The site on this cytotoxin from Thermodesulfobacteriota asks a binder to handle two kinds of chemistry at once. A strand offers backbone hydrogen bonds among basic side chains, while the neighbouring helices mix aromatic and aliphatic surface with acids and amides that need polar partners.

Target sequence: MKHRFTRRFEKAYARLPEDVKGLFDKKLNQFLQNPWYPSFRTKRIRSTGNVWEARLTKKYRFTFEINQDVIIFRNIGSHDIIDGEKD

The binder is a nanobody (VHH), starting from: QVQLQESGGGLVQAGGSLRLSCAASGNTSSINIMGWYRQAPGKERELVASIYRAGIKLYADSVKGRFTISRDNAKNTVYLQMNSLKPEDTAVYYCAAALDSGDYSWGLYESTIDYWGQGTQVTVSS

The predicted pose of the binder on its target:
């Protein structure tokens, strides 16, 4: 699947600890090949139309949507980013 | 307009290392993502690695752990450090760049690439 990053995602990524950035980068190709791979624990965010969350670590999540076979990365950070998607 | 200039290709023995460089010149302020594709004889061109202005990196599975992409945003230059080279890495390596498309930073796909370098040959002998 093709992908793109929002400006919000890029700004949030830039503020992550370096080891978390490295982990996201390490897993990115696997995620693009299969967003549903079990270790990501991908699930839809309730009260959103089409926003999903995926797990990077116990503390860190990222959010995305899929539109016309394109993965759109929306935000990355601690679990509180999930509340930001419910608007 | 943007021009891409590769350097650092050559002949190396298996297990050796090379470092490729790609310098962007011209109207470079809009470049969002740069990276490397490669094409071996008789094969389709494939993504090797890409790096976003924000520092996000993507590697092909075949090179993960052996190749490292890095970027100097002030110089608009990307580097590909290629370690533990194998004969299977023999190919022409092309630098590629894509511009910002407004609200999004697209991945480095052939359909989204705005500029290509001319290519540099890497040959790994056994």
């Amino acid at each position: 699947m093709k992908h793109r990053f929002t400006r919000r995602f890029e700004k949030a990524y830039a503020r992550l600890p370096e080891d978390v950035k490295g982990l996201f980068d390490k897993k990115l190709n696997q995620f693009l090949q299969n967003p549903w791979y079990p270790s990501f624990r991908t699930k839809r965010i309730r009260s959103t139309g089409n926003v999903w969350e995926a797990r990077l670590t116990k503390k860190y999540r990222f959010t995305f949507e899929i539109n016309q076979d394109v993965i759109i990365f929306r935000n990355i950070g601690s679990h509180d980013i999930i509340d930001g998607e419910k608007d | 307009q943007v021009q891409l200039q590769e350097s650092g290709g050559g002949l190396v023995q298996a297990g050796g290392s090379l470092r490729l460089s790609c310098a962007a010149s011209g109207n470079t302020s809009s470049i969002n993502i740069m990276g490397w594709y490669r094409q071996a004889p008789g094969k389709e061109r494939e993504l090797v690695a890409s790096i976003y202005r924000a520092g996000i990196k993507l590697y092909a599975d075949s090179v993960k752990g052996r190749f490292t992409i890095s970027r100097d945003n002030a110089k608009n230059t990307v580097y590909l450090q290629m370690n533990s080279l194998k004969p299977e890495d023999t190919a022409v390596y092309y630098c590629a760049a894509a511009l910002d498309s407004g609200d999004y930073s697209w991945g480095l796909y052939e359909s989204t690439i705005d500029y290509w370098g001319q290519g540099t040959q890497v040959t790994v002998s056994s």

Residues are numbered sequentially along each chain, not by an antibody scheme. The structures and binding effects described here, however plausible, are computed predictions and not measurements. Each design edits the template, meaning the best binder so far.

## Design 1: Tyr52Trp

In CDR2, Tyr52 hydrogen-bonds to target His3 and rests against target Phe5. As a result of Tyr52Trp, predicted affinity decreases. The indole touches both residues without the hydrogen bond, and binder Ala54 loses target Glu10. In this template, those losses may outweigh gains such as a salt bridge from binder Lys57 to target Asp25.

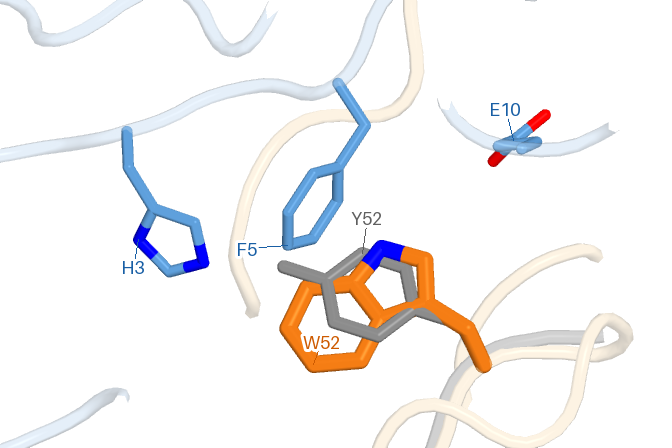
Tyr52Trp, with the old side chain gray, the new one orange, and target His3, Phe5 and Glu10 blue. In every panel, a dashed line is a polar contact in that particular model; a bond that most other predictions lack is treated as absent in the text.

## Design 2: Ile33Val

Ile33, in CDR1, has no lasting contact with the target. For the Ile33Val variant, computed affinity rises, and the edit enters the template. Valine makes no lasting contact either, so the interface contacts do not explain the gain.

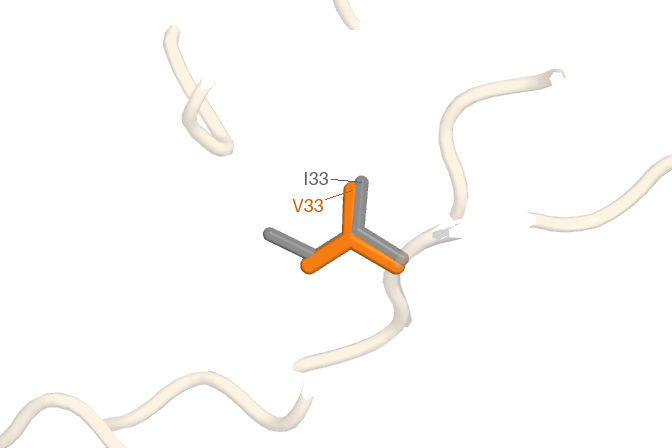
Ile33Val, with no target residue near enough to draw.

## Design 3: Lys57Thr and Ser111Gly

Lys57 lies against target Asp25 and bonds to it through its backbone, while Ser111 hydrogen-bonds to target Lys2. With both edits introduced, modelled affinity falls. Threonine keeps the backbone bond and adds another hydrogen bond to Asp25, but glycine releases Lys2, and binder Ile56 loses target Phe24. Either edit could be responsible.

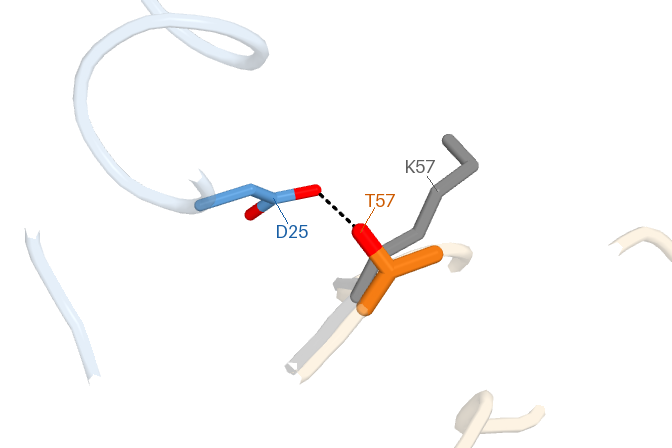
Lys57Thr beside target Asp25.

## Design 4: Tyr59Phe and Ser105Asn

Tyr59 only grazes target Asn29. Ser105 pairs backbones with target Phe5 and hydrogen-bonds to target Arg7 and Glu10. Together, the edits make predicted binding weaker. Phe59 remains peripheral, and Asn105 keeps every bond except that to Arg7, a possible cause that this pair cannot isolate.

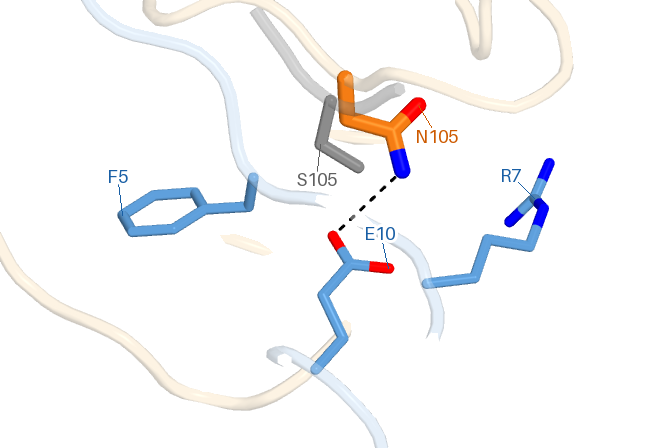
Ser105Asn with target Phe5, Arg7 and Glu10.

## Design 5: Leu58Phe and Tyr109Met

Leu58 sits against target Leu28, Asn29 and Leu32. Tyr109 covers target Lys2 and His3, hydrogen-bonding to the His3 side chain and the Met1 and His3 backbone. The model suggests that these edits leave affinity much lower. Phe58 keeps the same neighbours, but Met109 touches only Lys2, and binder Ser111 loses its bond. The broken polar network is the likelier cause.

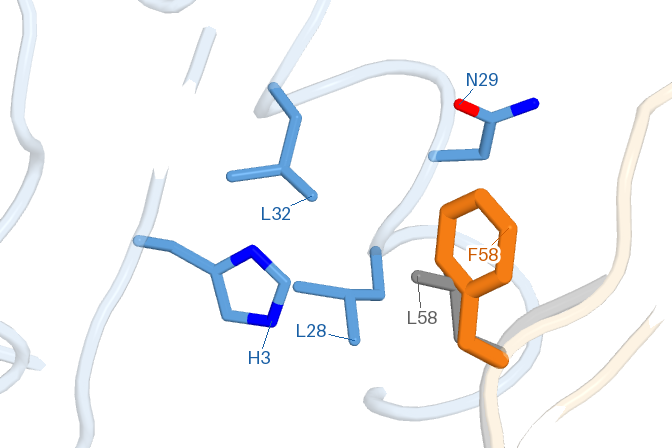
Leu58Phe among target His3, Leu28, Asn29 and Leu32.

## Design 6: Ala54Arg and Gly107Phe

Ala54 touches target Glu10, and Gly107 pairs backbones with target His3. As a result of the two edits, predicted affinity decreases sharply. The binder cannot be placed reliably, so crowding at two formerly small residues is only a guess.

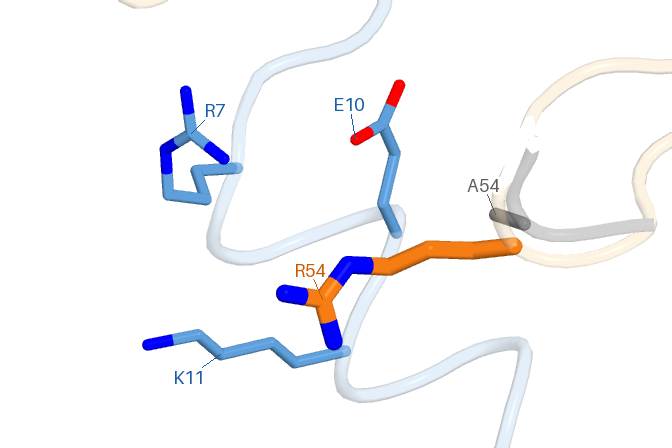
Ala54Arg with target Arg7, Glu10 and Lys11.

## Design 7: Tyr104Trp

Tyr104, in CDR3, lies across target Arg4, Thr6 and Ile72. For the tryptophan variant, computed affinity falls steeply. Only the Arg4 contact survives, suggesting that the larger ring fits this strand surface poorly.

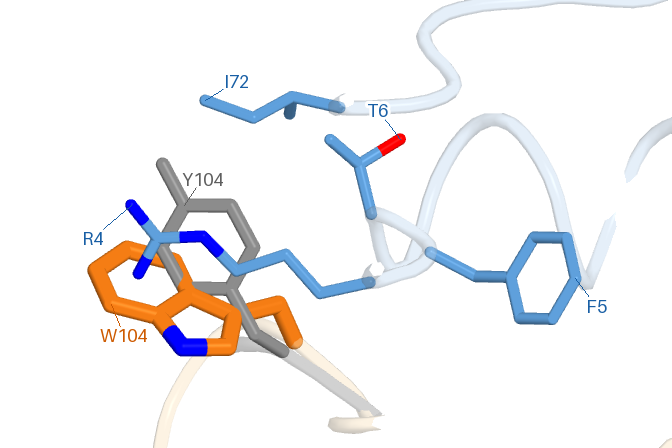
Tyr104Trp with target Arg4, Phe5, Thr6 and Ile72.

## Design 8: Ala54Arg

Ala54, next to target Glu10, now changes alone. With arginine introduced, modelled affinity drops far below the template's. Arg54 touches Glu10 but forms no salt bridge, so it probably adds bulk and a desolvation cost with little return.

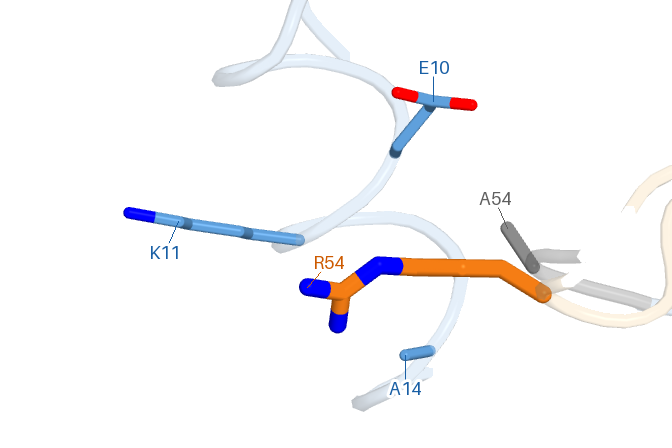
Ala54Arg near target Glu10, Lys11 and Ala14.

## Design 9: Ile56Pro and Leu58Phe

Ile56 nestles among target Phe5, Phe9, Tyr13 and Phe24, and Leu58 meets target Leu28, Asn29 and Leu32. The pair of edits makes predicted binding much weaker. Phe58 retains its partners, but Pro56 loses Phe9 and Phe24, and binder Tyr109 loosens its hold. Poorer filling of the aromatic cluster is plausible, although Phe58 may contribute.

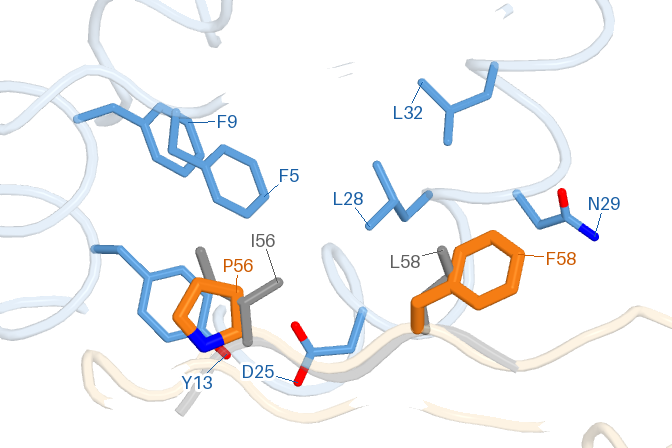
Ile56Pro and Leu58Phe with target Phe5, Phe9, Tyr13, Leu28, Asn29 and Leu32.

## Design 10: Ala54Phe

This edit adds a ring to the methyl group facing target Glu10. The model suggests that Ala54Phe leaves affinity far lower. The ring reaches target Phe5 as well as Glu10, but like arginine it may be too large. An extra contact need not mean a better fit.

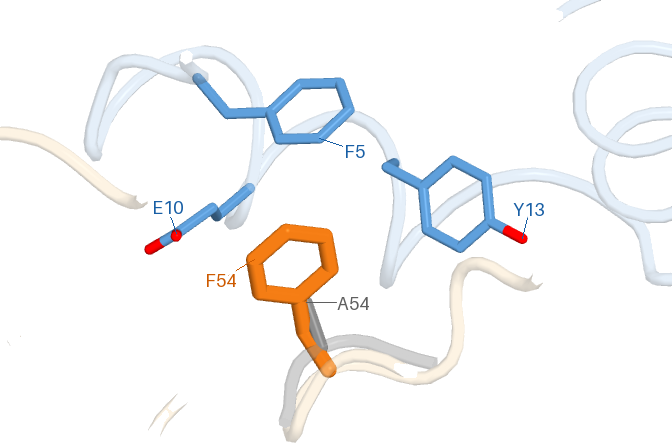
Ala54Phe with target Phe5, Glu10 and Tyr13.

## Design 11: Tyr104Glu and Gly107Phe

Tyr104 covers target Arg4, Thr6 and Ile72, while Gly107 bonds to the backbone of target His3. As a result of these edits, expected affinity decreases greatly. Glu104 only brushes Arg4, Phe107 has no stable contact, and binder Ser105 loses its pairing with target Phe5. CDR3 appears to peel off the strand, and a new salt bridge from binder Arg53 to target Glu10 does not compensate.

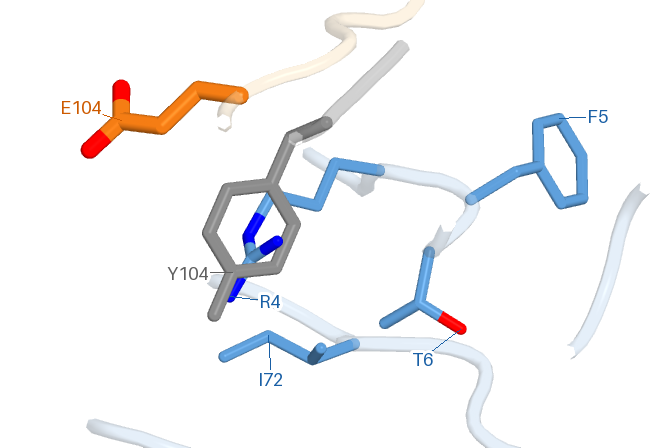
Tyr104Glu with target Arg4, Phe5, Thr6 and Ile72.

## Design 12: Ser29Phe and Tyr52Trp

Ser29 makes no lasting target contact, while Tyr52 bonds to target His3 and touches target Phe5. For this variant, predicted affinity rises, and both edits join the template. Phe29 stays off the target, and Trp52 rests on His3 and Phe5. Binder Asn32 gains a hydrogen bond to target Glu10, and binder Asp103 pairs backbones with target Arg7, which binder Ser105 releases. Since Tyr52Trp alone loses in design 1, its effect may depend on the CDR1 residues.

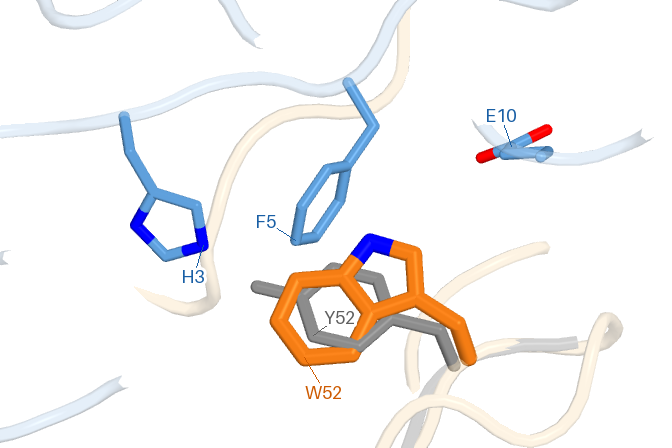
Tyr52Trp with target His3, Phe5 and Glu10.

## Design 13: Gly107Leu and Ser111Asn

Gly107 and Ser111 hydrogen-bond to target His3 and Lys2, respectively. With both replaced, computed affinity falls sharply. No dependable bound structure emerges. Every replacement of Gly107 fares badly, suggesting little room for a side chain, though none is tested alone.

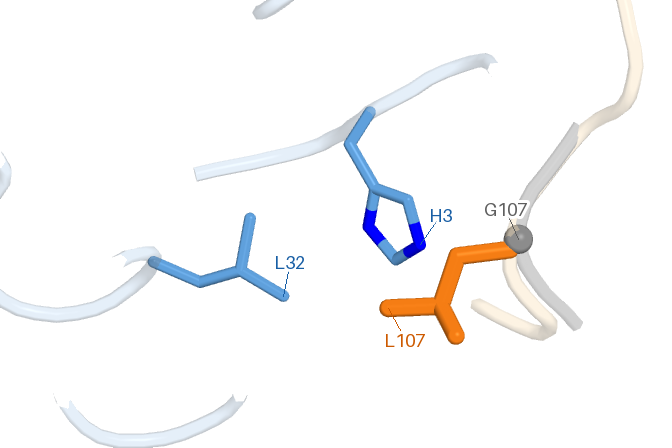
Gly107Leu with target His3 and Leu32.

## Design 14: Tyr109Lys

Tyr109 lies over target Lys2 and His3, bonding to the histidine's backbone and side chain. Tyr109Lys makes modelled binding much weaker. Lysine keeps only the Lys2 contact. The lost ring and hydrogen bonds probably matter, as with methionine, and a positive charge may suit this basic strand poorly.

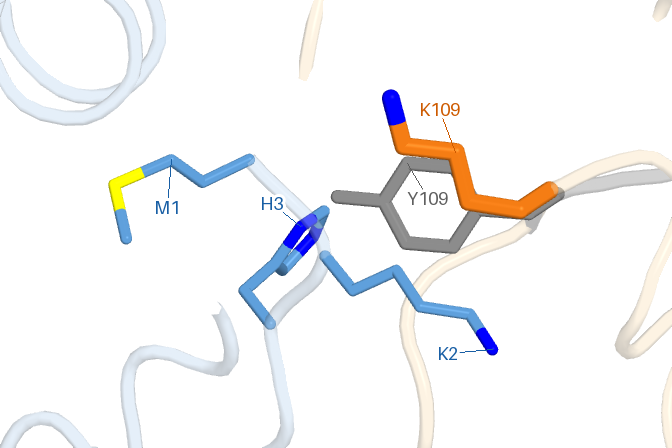
Tyr109Lys with target Met1, Lys2 and His3.

## Design 15: Trp52Tyr

Trp52, against target His3 and Phe5, returns to tyrosine. The model suggests that this leaves affinity lower. The His3 hydrogen bond reappears, but binder Asn32 and Asp103 lose their bonds to the target. Tryptophan therefore contributes in this template, perhaps by positioning the neighbouring loops.

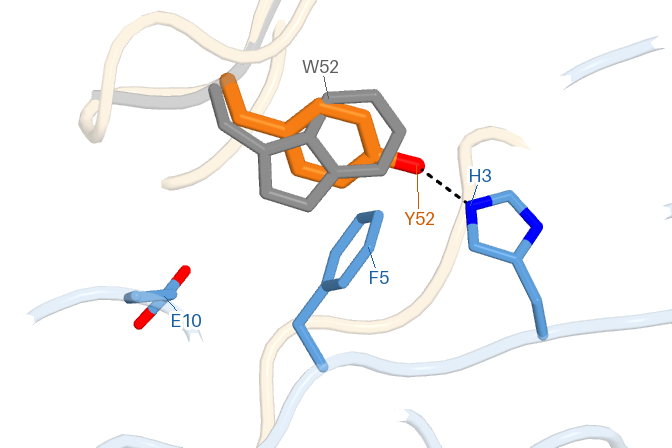
Trp52Tyr with target His3, Phe5 and Glu10.

## Design 16: Gly55Asn and Ser111Gln

Gly55 skims target Tyr13 and Asp25, and Ser111 bonds to target Lys2. As a result of the edits, predicted affinity decreases steeply. Asn55 remains a marginal contact, and Gln111 touches Lys2 without bonding. Binder Asn32, Asp61 and Asp103 also lose hydrogen bonds, although binder Ser105 gains contacts. This suggests a wider shift, attributable to neither edit alone.

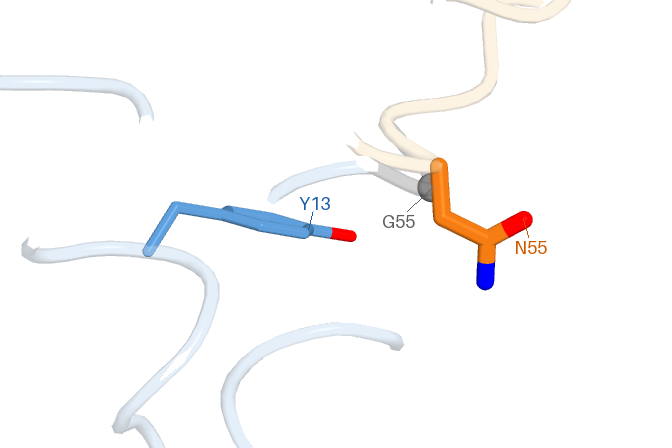
Gly55Asn beside target Tyr13.

## Design 17: Ala54Val and Glu110Pro

In this template, Ala54 scarcely reaches target Glu10 and Tyr13, and Glu110 has no stable target contact. For the double variant, computed affinity rises, and both edits are kept. Val54 settles against Glu10 and Pro110 stays off the target, while binder Ile56 loses target Phe24 and binder Asp100 nears the like-charged Glu10. Valine may fill a small gap and proline may stiffen CDR3, but their effects are not separated.

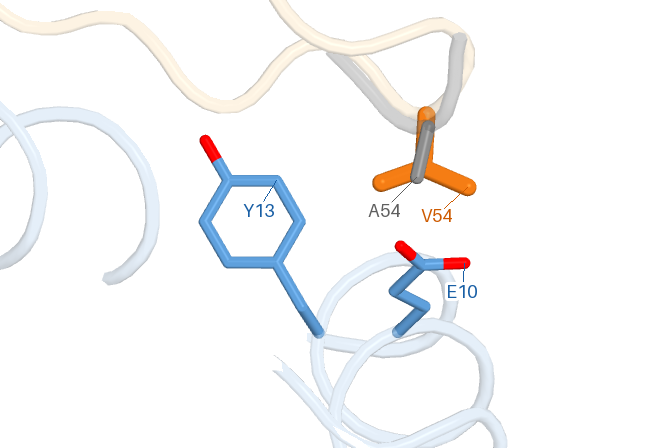
Ala54Val with target Glu10 and Tyr13.

## Design 18: Asn32Arg and Ile56Thr

Asn32 bonds to target Glu10, and Ile56 contacts target Phe5, Phe9 and Tyr13. With both edits introduced, expected affinity falls greatly. The complex is too uncertain to assign contacts. A smaller, polar residue could suit the aromatic cluster poorly, but arginine could also be at fault.

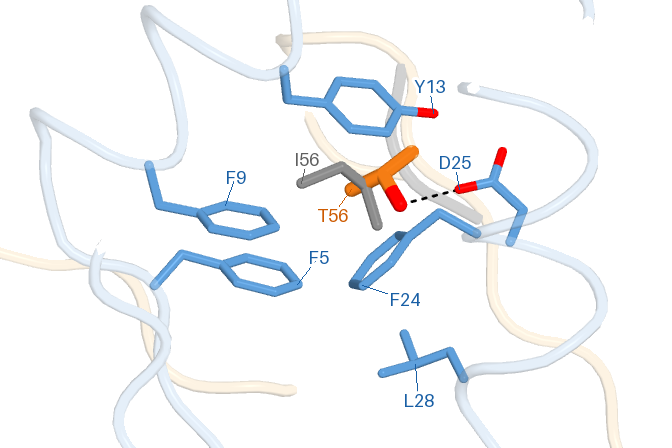
Ile56Thr with target Phe5, Phe9, Tyr13 and Phe24.

## Design 19: Ile56Tyr and Leu58Ser

Ile56 occupies the same aromatic cluster, and Leu58 covers target Leu28, Asn29 and Leu32. These edits make predicted binding far weaker. Again there is no trustworthy placement. Tyrosine may overfill one hydrophobic patch while serine leaves the other bare.

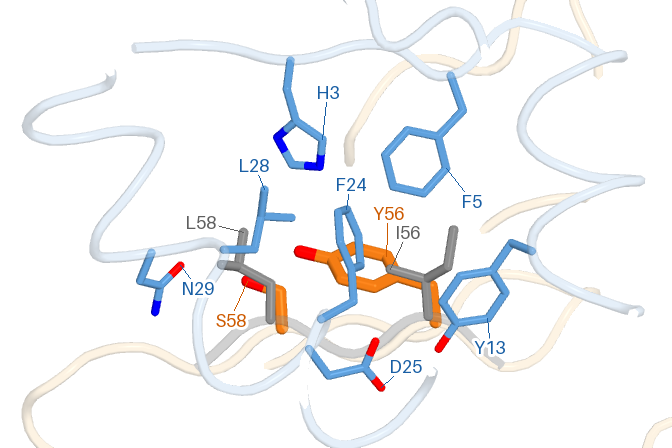
Ile56Tyr and Leu58Ser with target Phe5, Tyr13, Phe24, Leu28 and Asn29.

## What the predictions favor

Design 17 is the best overall, carrying Ser29Phe, Ile33Val, Tyr52Trp, Ala54Val and Glu110Pro. Its predicted binding is far better than the starting nanobody's, and its interface is modelled with confidence.

Final sequence: QVQLQESGGGLVQAGGSLRLSCAASGNTFSINVMGWYRQAPGKERELVASIWRVGIKLYADSVKGRFTISRDNAKNTVYLQMNSLKPEDTAVYYCAAALDSGDYSWGLYPSTIDYWGQGTQVTVSS

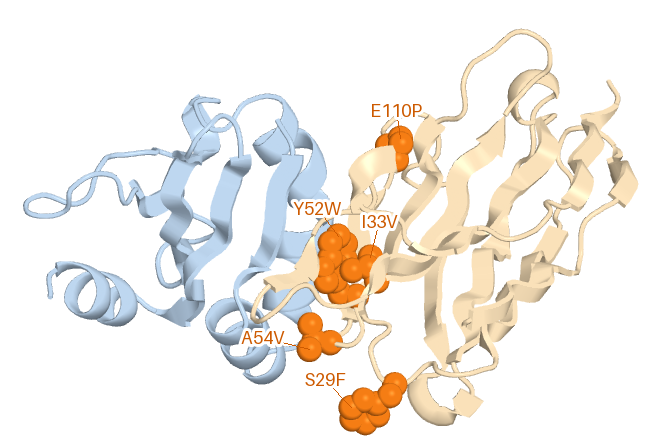
The final complex, with the target pale blue, the binder pale orange and the side chains that differ from the start as orange spheres.

The predictions favor a CDR3 that follows the target's strand, with binder Asp103, Ser105 and Gly107 pairing backbones with target Arg7, Phe5 and His3. Tyrosine is preferred at binder position 104 for packing and at 109 for packing and hydrogen bonds. Binder Trp106, never varied, adds surface over the strands, and binder Ser111 supplies a short polar link to target Lys2.

Against the helices, they favor aliphatic side chains at binder positions 56 and 58, although that evidence comes from paired edits. Binder position 54 suits a small residue, alanine or valine, and position 52 prefers tryptophan once Phe29 and Val33 are present. Around this core, binder Asn32, Lys57 and Asp61 provide polar partners for target Glu10, Asp25, Asn29 and Gln33.

The changes to avoid in the binder, on these predictions, are large side chains at 54, tryptophan at 104, loss of the tyrosine at 109 and, probably, any side chain at 107.